Engineer: The target is a DUF2442 domain-containing protein from Hyphomicrobiales: MTEGLRIASADVVRHGVLQVRWADGTSGLVDLKGIIARGGVFAFLSRETAFAKVSVSADGRGVQWTDPDGDIISIASDALAARLNVVTDLAA

The starting antibody Fv has a heavy chain (HC) and light chain (LC), each numbered sequentially: VH: EVQLVQSGAEVKKPGDSLKISCKGSGYTFTDYKIGWVRQKPGKGLEWMGIISPRTSTPRYSPSSLGQVSISVDKSISTAYLQWSSLKASDTAMYYCARLPIGSFGGISSYYFDYWGQGTLVTVSS VL: QSVLTQPPSVSAAPGQKVTISCSGSNSNFGYAVVSWYQQLPETAPKLLIYENNKRPSGIPDRFSGSKSGTSATLGITGLQTGDEADYYCGTENNSDVGYVFGTGTKVTVL

Predicted structure:
């Protein structure tokens, strides 16, 4: 019944930046602008309205978007957590 | 068991039209995008574009946009690459390949996992 | 447009190790996720390494991949005559759903 690394919520602060809260009480800002600029599967998120449609996966193991072709594009909880340590200085 | 089988070699003249095919089997065709990759004689691999069979929506590299058409017929699990007017510079081996979405460190990314055998297109005057 | 630079060729005797570098032009290569493709003579490319360092089923562990900030590396240990091929790195690029291959490296077994 214990769900390690579960995301409780993810909210858009601004284009490319999420406020993420984990079930263990950890929270902070995660800057995804570098991943979006990488392109490829994430290129559609260069549009702010597309980025705004982020959701937490049903099992809480990641955040996700549906791309224009209906494919699920995701970033896992531990990848977000690793980037939390990098982007905490970017708090707006 | 996953296979991509391409149509046979073609010998053409400049100005000819051509449509080559790539038939997928051994998997659910609509679950994966199909990409086209060109290899000119003695040269490396060059991505041309991709298509989603789910939406029939192609996307092209800058060098391919306006030069070729990518299409799909999902009822027969087949992708197509098509020219309305071939040029001598279109002489190349053309590969189709399947494009899954993988995950490294939990972050989605594209790669090509299965490739067709190639279709050699020779265009000479 | 992004360029992935590889050495044109490398060679070694059977049983030896070779490494092949793949270097992105600046800026976003640190975020890149790299795959490697083997093209044996007169054959289609085959996926060799995906997600920087993972091997698909059927690829022996003498093939390895790694990535650091500015470059990715394919390693081949226990080099065999059957490894004589062209090797390409590949990654997503900055265009909409775009992809780029490296310039290619011919491996010659001496």
């Amino acid at each position: 019944m214990t769900e390690g690394l579960r995301i409780a919520s993810a909210d858009v602060v601004r284009h490319g930046v999420l406020q993420v809260r984990w079930a263990d009480g950890t929270s902070g800002l995660v800057d995804l602008k570098g991943i979006i600029a990488r392109g490829g599967v994430f290129a559609f998120l260069s549009r702010e309205t597309a980025f705004a449609k982020v959701s937490v996966s049903a099992d809480g193991r990641g955040v996700q978007w549906t791309d224009p072709d209906g494919d699920i594009i995701s970033i896992a909880s531990d990848a977000l957590a690793a980037r939390l340590n990098v982007v905490t200085d970017l708090a707006a | 068991e996953v296979q991509l089988v391409q149509s046979g070699a073609e010998v053409k003249k400049p100005g000819d039209s051509l449509k080559i095919s790539c038939k997928g089997s051994g998997y659910t065709f609509t679950d994966y995008k199909i990409g086209w990759v060109r290899q000119k004689p003695g040269k490396g691999l060059e991505w041309m574009g991709i298509i989603s069979p789910r939406t029939s929506t192609p996307r092209y590299s800058p060098s391919s946009l306006g030069q070729v058409s990518i299409s799909v017929d999902k009822s027969i699990s087949t992708a197509y690459l098509q020219w309305s007017s071939l040029k001598a510079s279109d002489t190349a081996m053309y590969y189709c390949a399947r494009l899954p979405i993988g995950s490294f460190g939990g972050i989605s990314s594209y790669y090509f996992d299965y490739w067709g055998q190639g279709t050699l297109v020779t265009v000479s005057s | 447009q992004s360029v992935l630079t590889q050495p044109p060729s490398v060679s070694a005797a059977p049983g030896q190790k070779v490494t092949i570098s793949c270097s992105g032009s600046n800026s976003n290569f640190g975020y890149a996720v790299v795959s490697w493709y083997q093209q044996l003579p007169e054959t289609a490319p085959k996926l060799l390494i995906y997600e920087n360092n993972k091997r698909p089923s059927g690829i022996p562990d003498r093939f390895s991949g790694s990535k650091s900030g500015t470059s990715a590396t394919l390693g081949i240990t226990g080099l065999q005559t059957g490894d004589e091929a062209d090797y390409y790195c590949g990654t997503e690029n900055n265009s909409d759903v775009g992809y780029v291959f490296g310039t290619g490296t011919k491996v010659t077994v001496l």

How does it sit?

Analyst: The structures, and every judgment of whether binding rises, falls or holds, are computed rather than measured. HC Lys33, Arg54 and Arg59 form salt bridges with an acidic patch of target Asp67, Asp69 and Asp71. CDR-H3 hydrogen-bonds to a target strand at Ser74 and Ala76 and covers nearby hydrophobic residues. The LC meets the target helix and loop from Gly34 to Val41.

Engineer: What does arginine in place of HC Ser109 do? That CDR-H3 serine grazes target Arg38 and Val41.

Analyst: The variant is far less likely to bind, by the model, than the parent sequence, meaning the best design so far. No reliable pose emerges. Repulsion from target Arg38 may contribute.

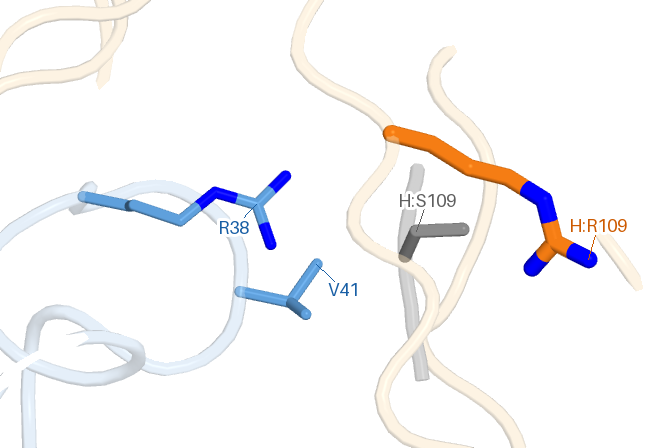
Arginine (orange) in place of HC Ser109 (gray), with target Arg38 and Val41 (blue). Each close-up shows one of several predicted models, with close polar atoms joined by dashes; the text follows the consensus of the predictions, so the two can differ.

Engineer: And glutamate in place of the same HC Ser109?

Analyst: The calculation strongly disfavors it. Glutamate only brushes the same target residues and forms no salt bridge, so this spot may tolerate either charge poorly.

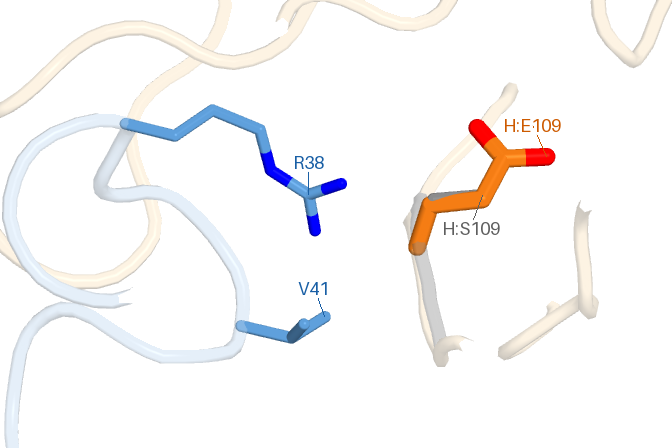
Glutamate in place of HC Ser109, with target Arg38 and Val41.

Engineer: What about serine in place of HC Gly106, whose backbone bonds to that of target Ala76?

Analyst: Predicted binding is about unchanged, and glycine stays. The bond survives, needing no side chain, though other CDR-H3 residues lose packing on target Ile35, Val41 and Phe42.

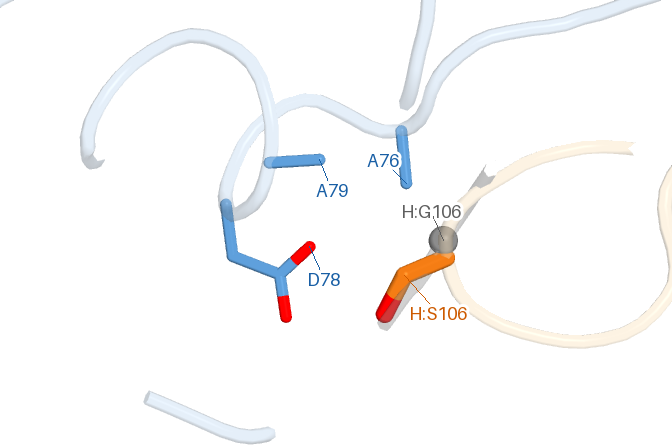
Serine in place of HC Gly106, with target Ala76, Asp78 and Ala79.

Engineer: In CDR-L3, how does tyrosine in place of LC Ser95 fare? The serine skims target Gly40 and Ala43.

Analyst: The model has no real preference, so serine remains. The ring finds no lasting contact, which may be why it adds nothing.

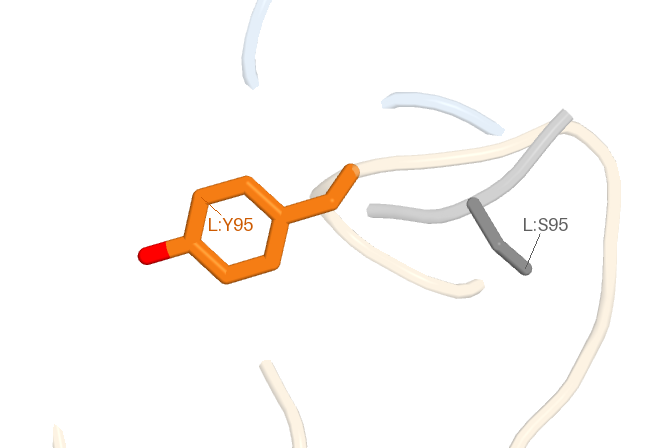
Tyrosine in place of LC Ser95, with no target residue close enough to show.

Engineer: This step puts asparagine in place of HC Tyr110 and alanine in place of LC Gly98. The tyrosine rests against target Gly40 and Val41, and the glycine just reaches Gly40.

Analyst: The pair is heavily disfavored by the calculation and has no dependable pose. Losing a broad ring against the target loop is a plausible cause, but the two effects cannot be separated.

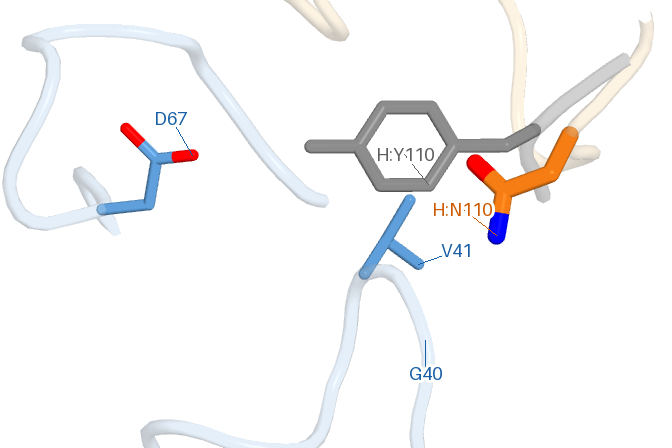
Asparagine in place of HC Tyr110, laid onto the parent pose, with target Gly40, Val41 and Asp67.

Engineer: What of tyrosine in place of LC Asp96, a CDR-L3 residue that lightly touches target Ala43?

Analyst: It is about as likely to bind, by the model, and is not kept. Tyrosine merely grazes target Gly40 and Ala43, suggesting a peripheral position.

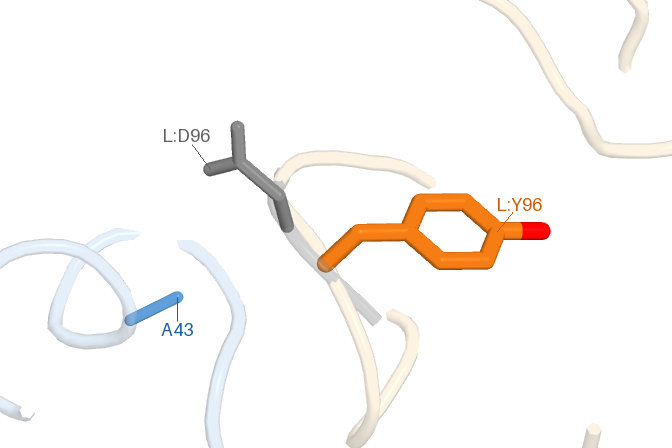
Tyrosine in place of LC Asp96, with target Ala43.

Engineer: And alanine in place of HC Pro100, which has no stable target contact?

Analyst: The calculation favors it, and it enters the parent sequence. Alanine makes no stable contact either, and HC Ile101 loses its packing on target Val41, so contacts don't explain the gain. Removing proline's backbone constraint might let CDR-H3 settle more easily.

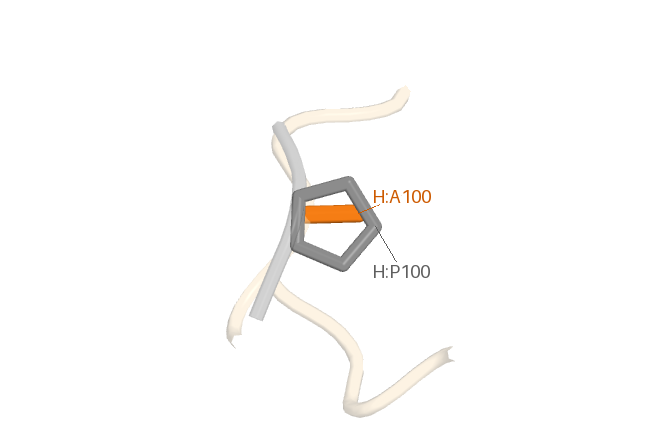
Alanine in place of HC Pro100, with no target residue close enough to show.

Engineer: Next come isoleucine in place of HC Gly106 and tryptophan in place of HC Ser108. The glycine bonds to target Ala76, while the serine bonds to target Arg38 and Ser74 and lies against Phe42 and Ile73.

Analyst: Binding becomes far less likely, by the model, and no trustworthy pose is found. Bulky side chains may keep the loop from pairing with the target strand, though neither replacement can be blamed alone.

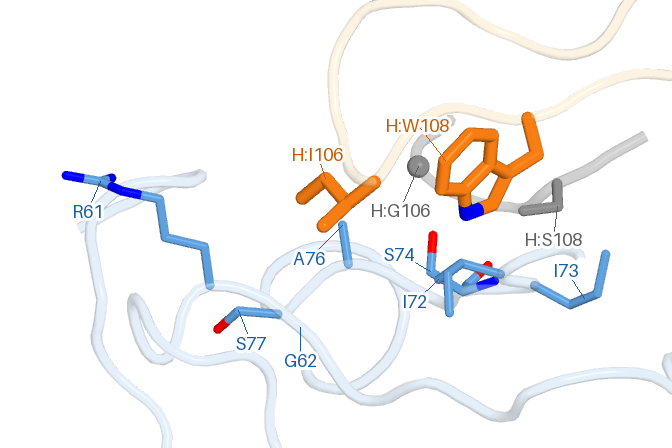
Isoleucine in place of HC Gly106 and tryptophan in place of HC Ser108, laid onto the parent pose, with target residues including Ile73, Ser74 and Ala76.

Engineer: What about isoleucine in place of LC Ser95, which holds no steady contact in this parent sequence?

Analyst: It is disfavored by the calculation. Isoleucine only brushes target Gly40, so in this setting its hydrophobic surface may remain exposed.

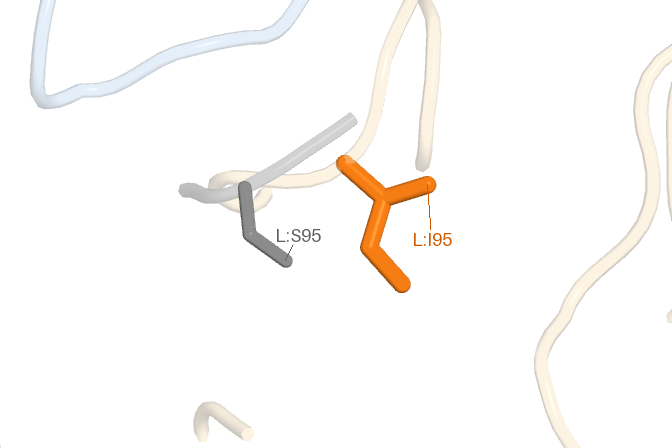
Isoleucine in place of LC Ser95, with no target residue close enough to show.

Engineer: And tyrosine in place of HC Ser109, at the edge of target Arg38 and Val41?

Analyst: This variant is more likely to bind, by the model, so HC Tyr109 is carried forward with Ala100. The contacts stay faint and don't account for it. A neutral ring may suit a spot where charges do not.

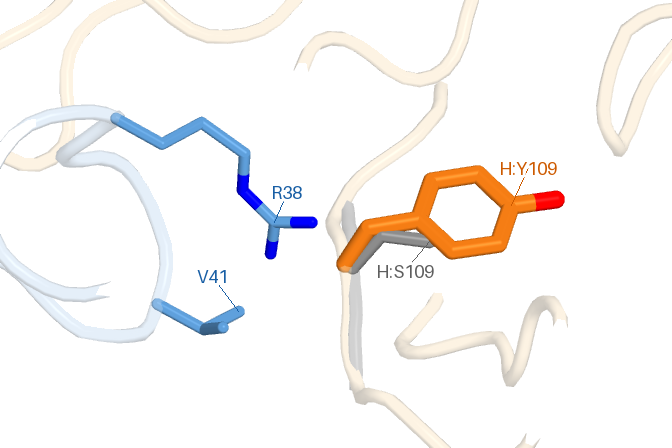
Tyrosine in place of HC Ser109, with target Arg38 and Val41.

Engineer: How about methionine in place of LC Gly98, in CDR-L3 and currently without a lasting target contact?

Analyst: The prediction hardly moves, and glycine stays. Methionine just reaches target Gly40, apparently too lightly to matter here.

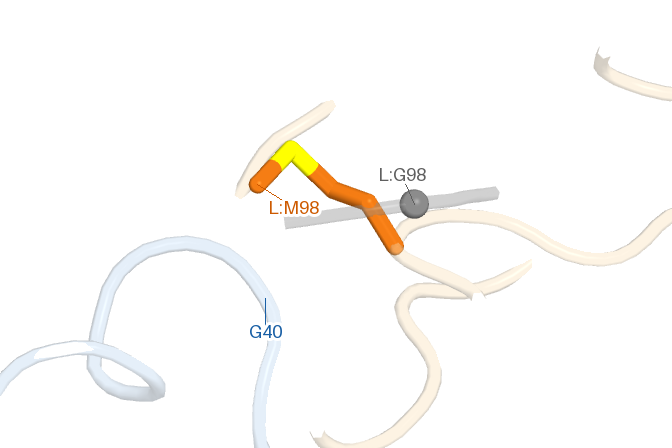
Methionine in place of LC Gly98, with target Gly40.

Engineer: This step has tyrosine in place of LC Asn93 and isoleucine in place of LC Ser95. The asparagine shares a backbone hydrogen bond with target Gly40, and the serine now skims target Gly39 and Ala43.

Analyst: The calculation disfavors the combination. Isoleucine packs against target Gly39 and Ala43, but tyrosine lacks the backbone bond and only grazes target Arg38. That loss may outweigh the packing, though neither replacement is isolated in this parent sequence.

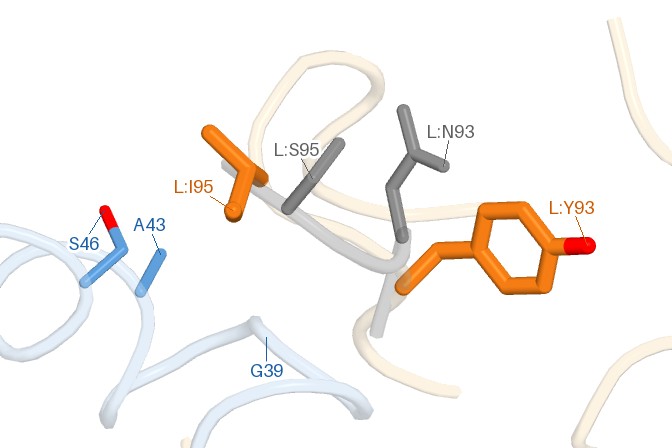
Tyrosine in place of LC Asn93 and isoleucine in place of LC Ser95, with target Gly39, Ala43 and Ser46.

Engineer: What does leucine in place of HC Ile107 do? The isoleucine nestles against target Ile35, Phe42 and Ala79.

Analyst: By the model, it is less likely to bind. Leucine trades target Ala79 for Ile75, while HC Ser108 loses packing on target Phe42 and LC Tyr31 on target Ile35. The isomers are similarly hydrophobic, so the position of the branch probably matters.

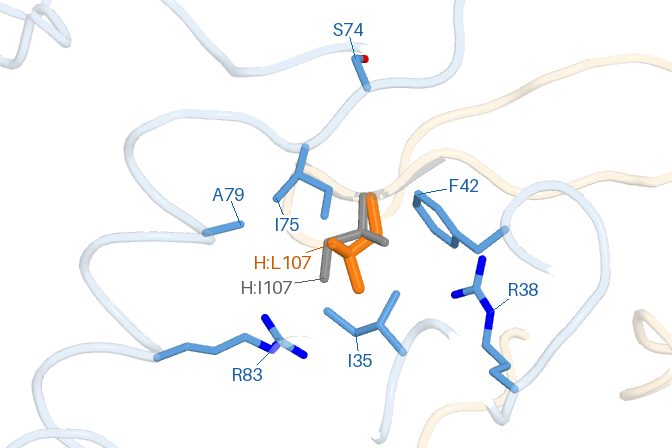
Leucine in place of HC Ile107, with target residues including Ile35, Phe42, Ile75 and Ala79.

Engineer: And aspartate in place of LC Tyr31, the CDR-L1 ring lying on target Gly34, Ile35 and Arg38?

Analyst: The calculation comes out about even, so tyrosine is retained. A hydrogen bond to target Arg38, involving backbone, replaces the packing and perhaps compensates for it.

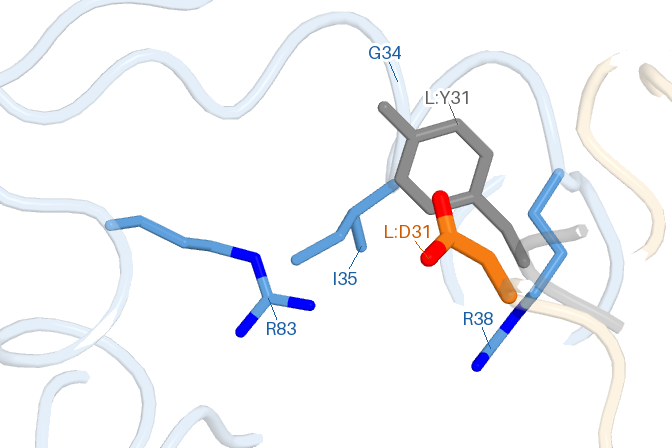
Aspartate in place of LC Tyr31, with target Gly34, Ile35, Arg38 and Arg83.

Engineer: Suppose aspartate in place of LC Tyr31 comes with isoleucine in place of LC Ser95, changing both that ring and the serine beside target Gly39 and Ala43?

Analyst: Predicted binding is again level, and neither is adopted. Aspartate bonds to target Arg38 as before, and isoleucine has no steady contact. Its earlier penalty is absent, suggesting that its effect depends on the surrounding sequence.

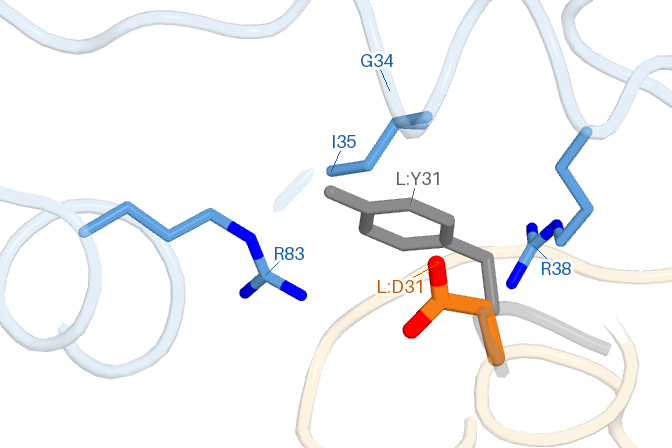
Aspartate in place of LC Tyr31 in the double variant, with target Gly34, Ile35, Arg38 and Arg83.

Engineer: In CDR-H2, what about glutamate in place of HC Arg59, which forms a salt bridge with target Asp69?

Analyst: It is strongly disfavored by the calculation. Glutamate holds no stable contact, and LC Tyr31 also loses its packing on target Ile35. The likely cost is losing the bridge while bringing negative charge toward an acidic patch.

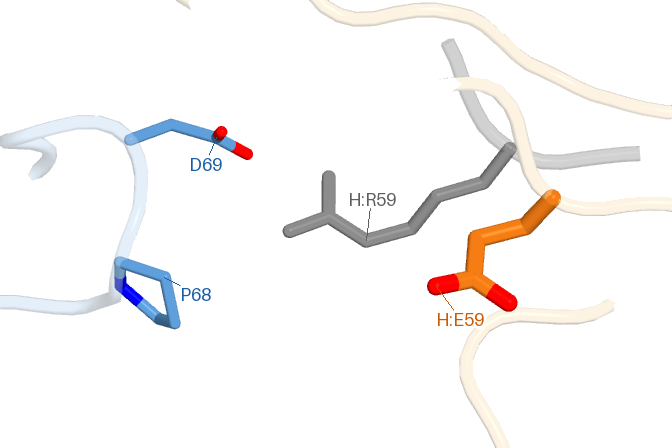
Glutamate in place of HC Arg59, with target Pro68 and Asp69.

Engineer: Now take valine in place of HC Thr57 and leucine in place of HC Ile101. The threonine brushes target Asp69, and the isoleucine leans on target Asp71.

Analyst: Together they make binding less likely, by the model. Valine has no lasting contact, and leucine shifts to target Val41 and Ile73. Looser coverage of the acidic patch could be responsible, through either replacement or both.

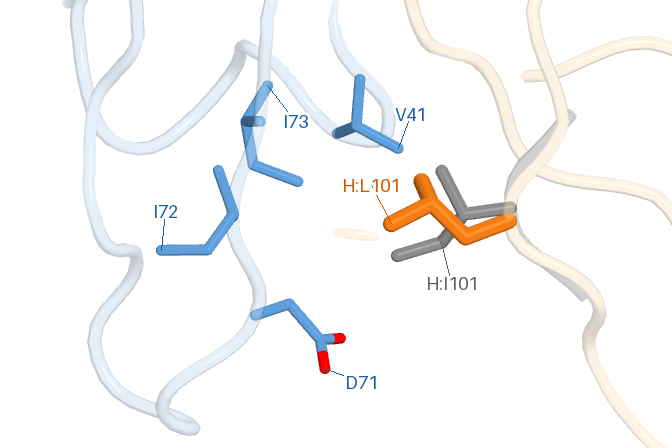
Leucine in place of HC Ile101, with target Val41, Asp71, Ile72 and Ile73.

Engineer: What about isoleucine in place of LC Ser95 with methionine in place of LC Gly98? The serine skims target Gly39 and Ala43, and the glycine has no steady contact.

Analyst: The calculation favors the pair, and both are kept. Isoleucine packs against target Ala37 and Ser46, methionine grazes target Gly40, and LC Asn94 gains a backbone hydrogen bond with target Arg38. Neither replacement helps singly, although isoleucine alone appears only in an earlier parent sequence. They may cooperate to reseat CDR-L3.

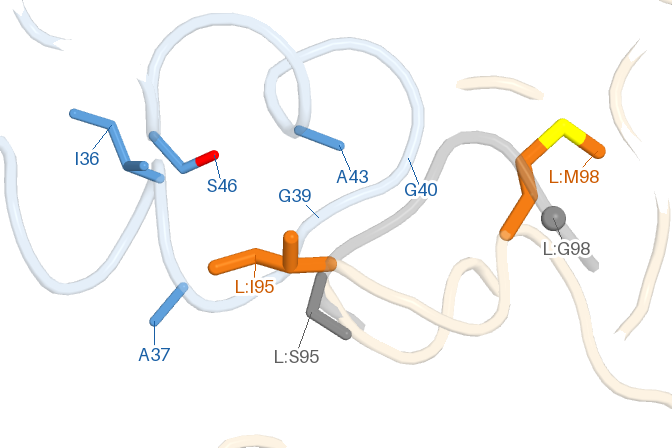
Isoleucine in place of LC Ser95 and methionine in place of LC Gly98, with target residues including Ala37, Gly40 and Ser46.

Engineer: Which design comes out best overall?

Analyst: The one carrying HC Ala100 and Tyr109 with LC Ile95 and Met98. By the model, it is far more likely to bind than the start, and its interface is predicted with confidence. Its sequence is: VH: EVQLVQSGAEVKKPGDSLKISCKGSGYTFTDYKIGWVRQKPGKGLEWMGIISPRTSTPRYSPSSLGQVSISVDKSISTAYLQWSSLKASDTAMYYCARLAIGSFGGISYYYFDYWGQGTLVTVSS VL: QSVLTQPPSVSAAPGQKVTISCSGSNSNFGYAVVSWYQQLPETAPKLLIYENNKRPSGIPDRFSGSKSGTSATLGITGLQTGDEADYYCGTENNIDVMYVFGTGTKVTVL

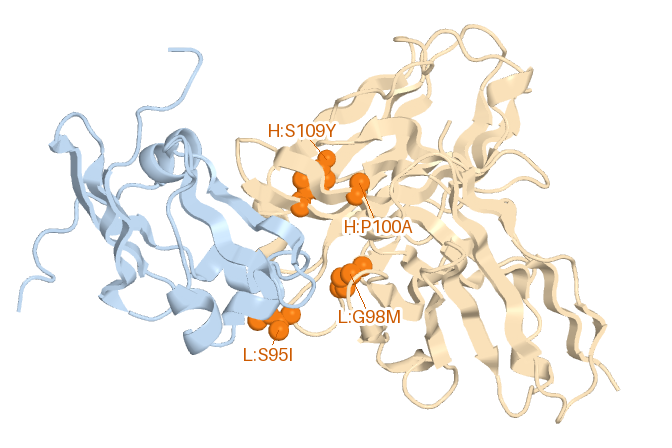
The final complex, with the target pale blue, the binder pale orange and side chains that differ from the start as orange spheres.

Engineer: So what does this target want from a binder?

Analyst: The predictions favor positive side chains at HC 33, 54 and 59, facing the target's aspartates, though only position 59 is probed directly. In CDR-H3 they favor small residues at HC 106 and 108 along the target strand, isoleucine at HC 107 in the hydrophobic patch, and tyrosine at HC 110 over target Gly40 and Val41. The case for the small residues and that tyrosine rests on contacts and paired replacements. Alanine at HC 100 and tyrosine at HC 109 help despite little or no contact.

The favored LC keeps Glu92 bridged to target Arg38 and takes isoleucine at 95 together with methionine at 98, while LC 31 and 96 tolerate the changes tried. The predictions argue against charge at HC 109, an acid at HC 59, leucine at HC 107, and combined bulk at HC 106 and 108.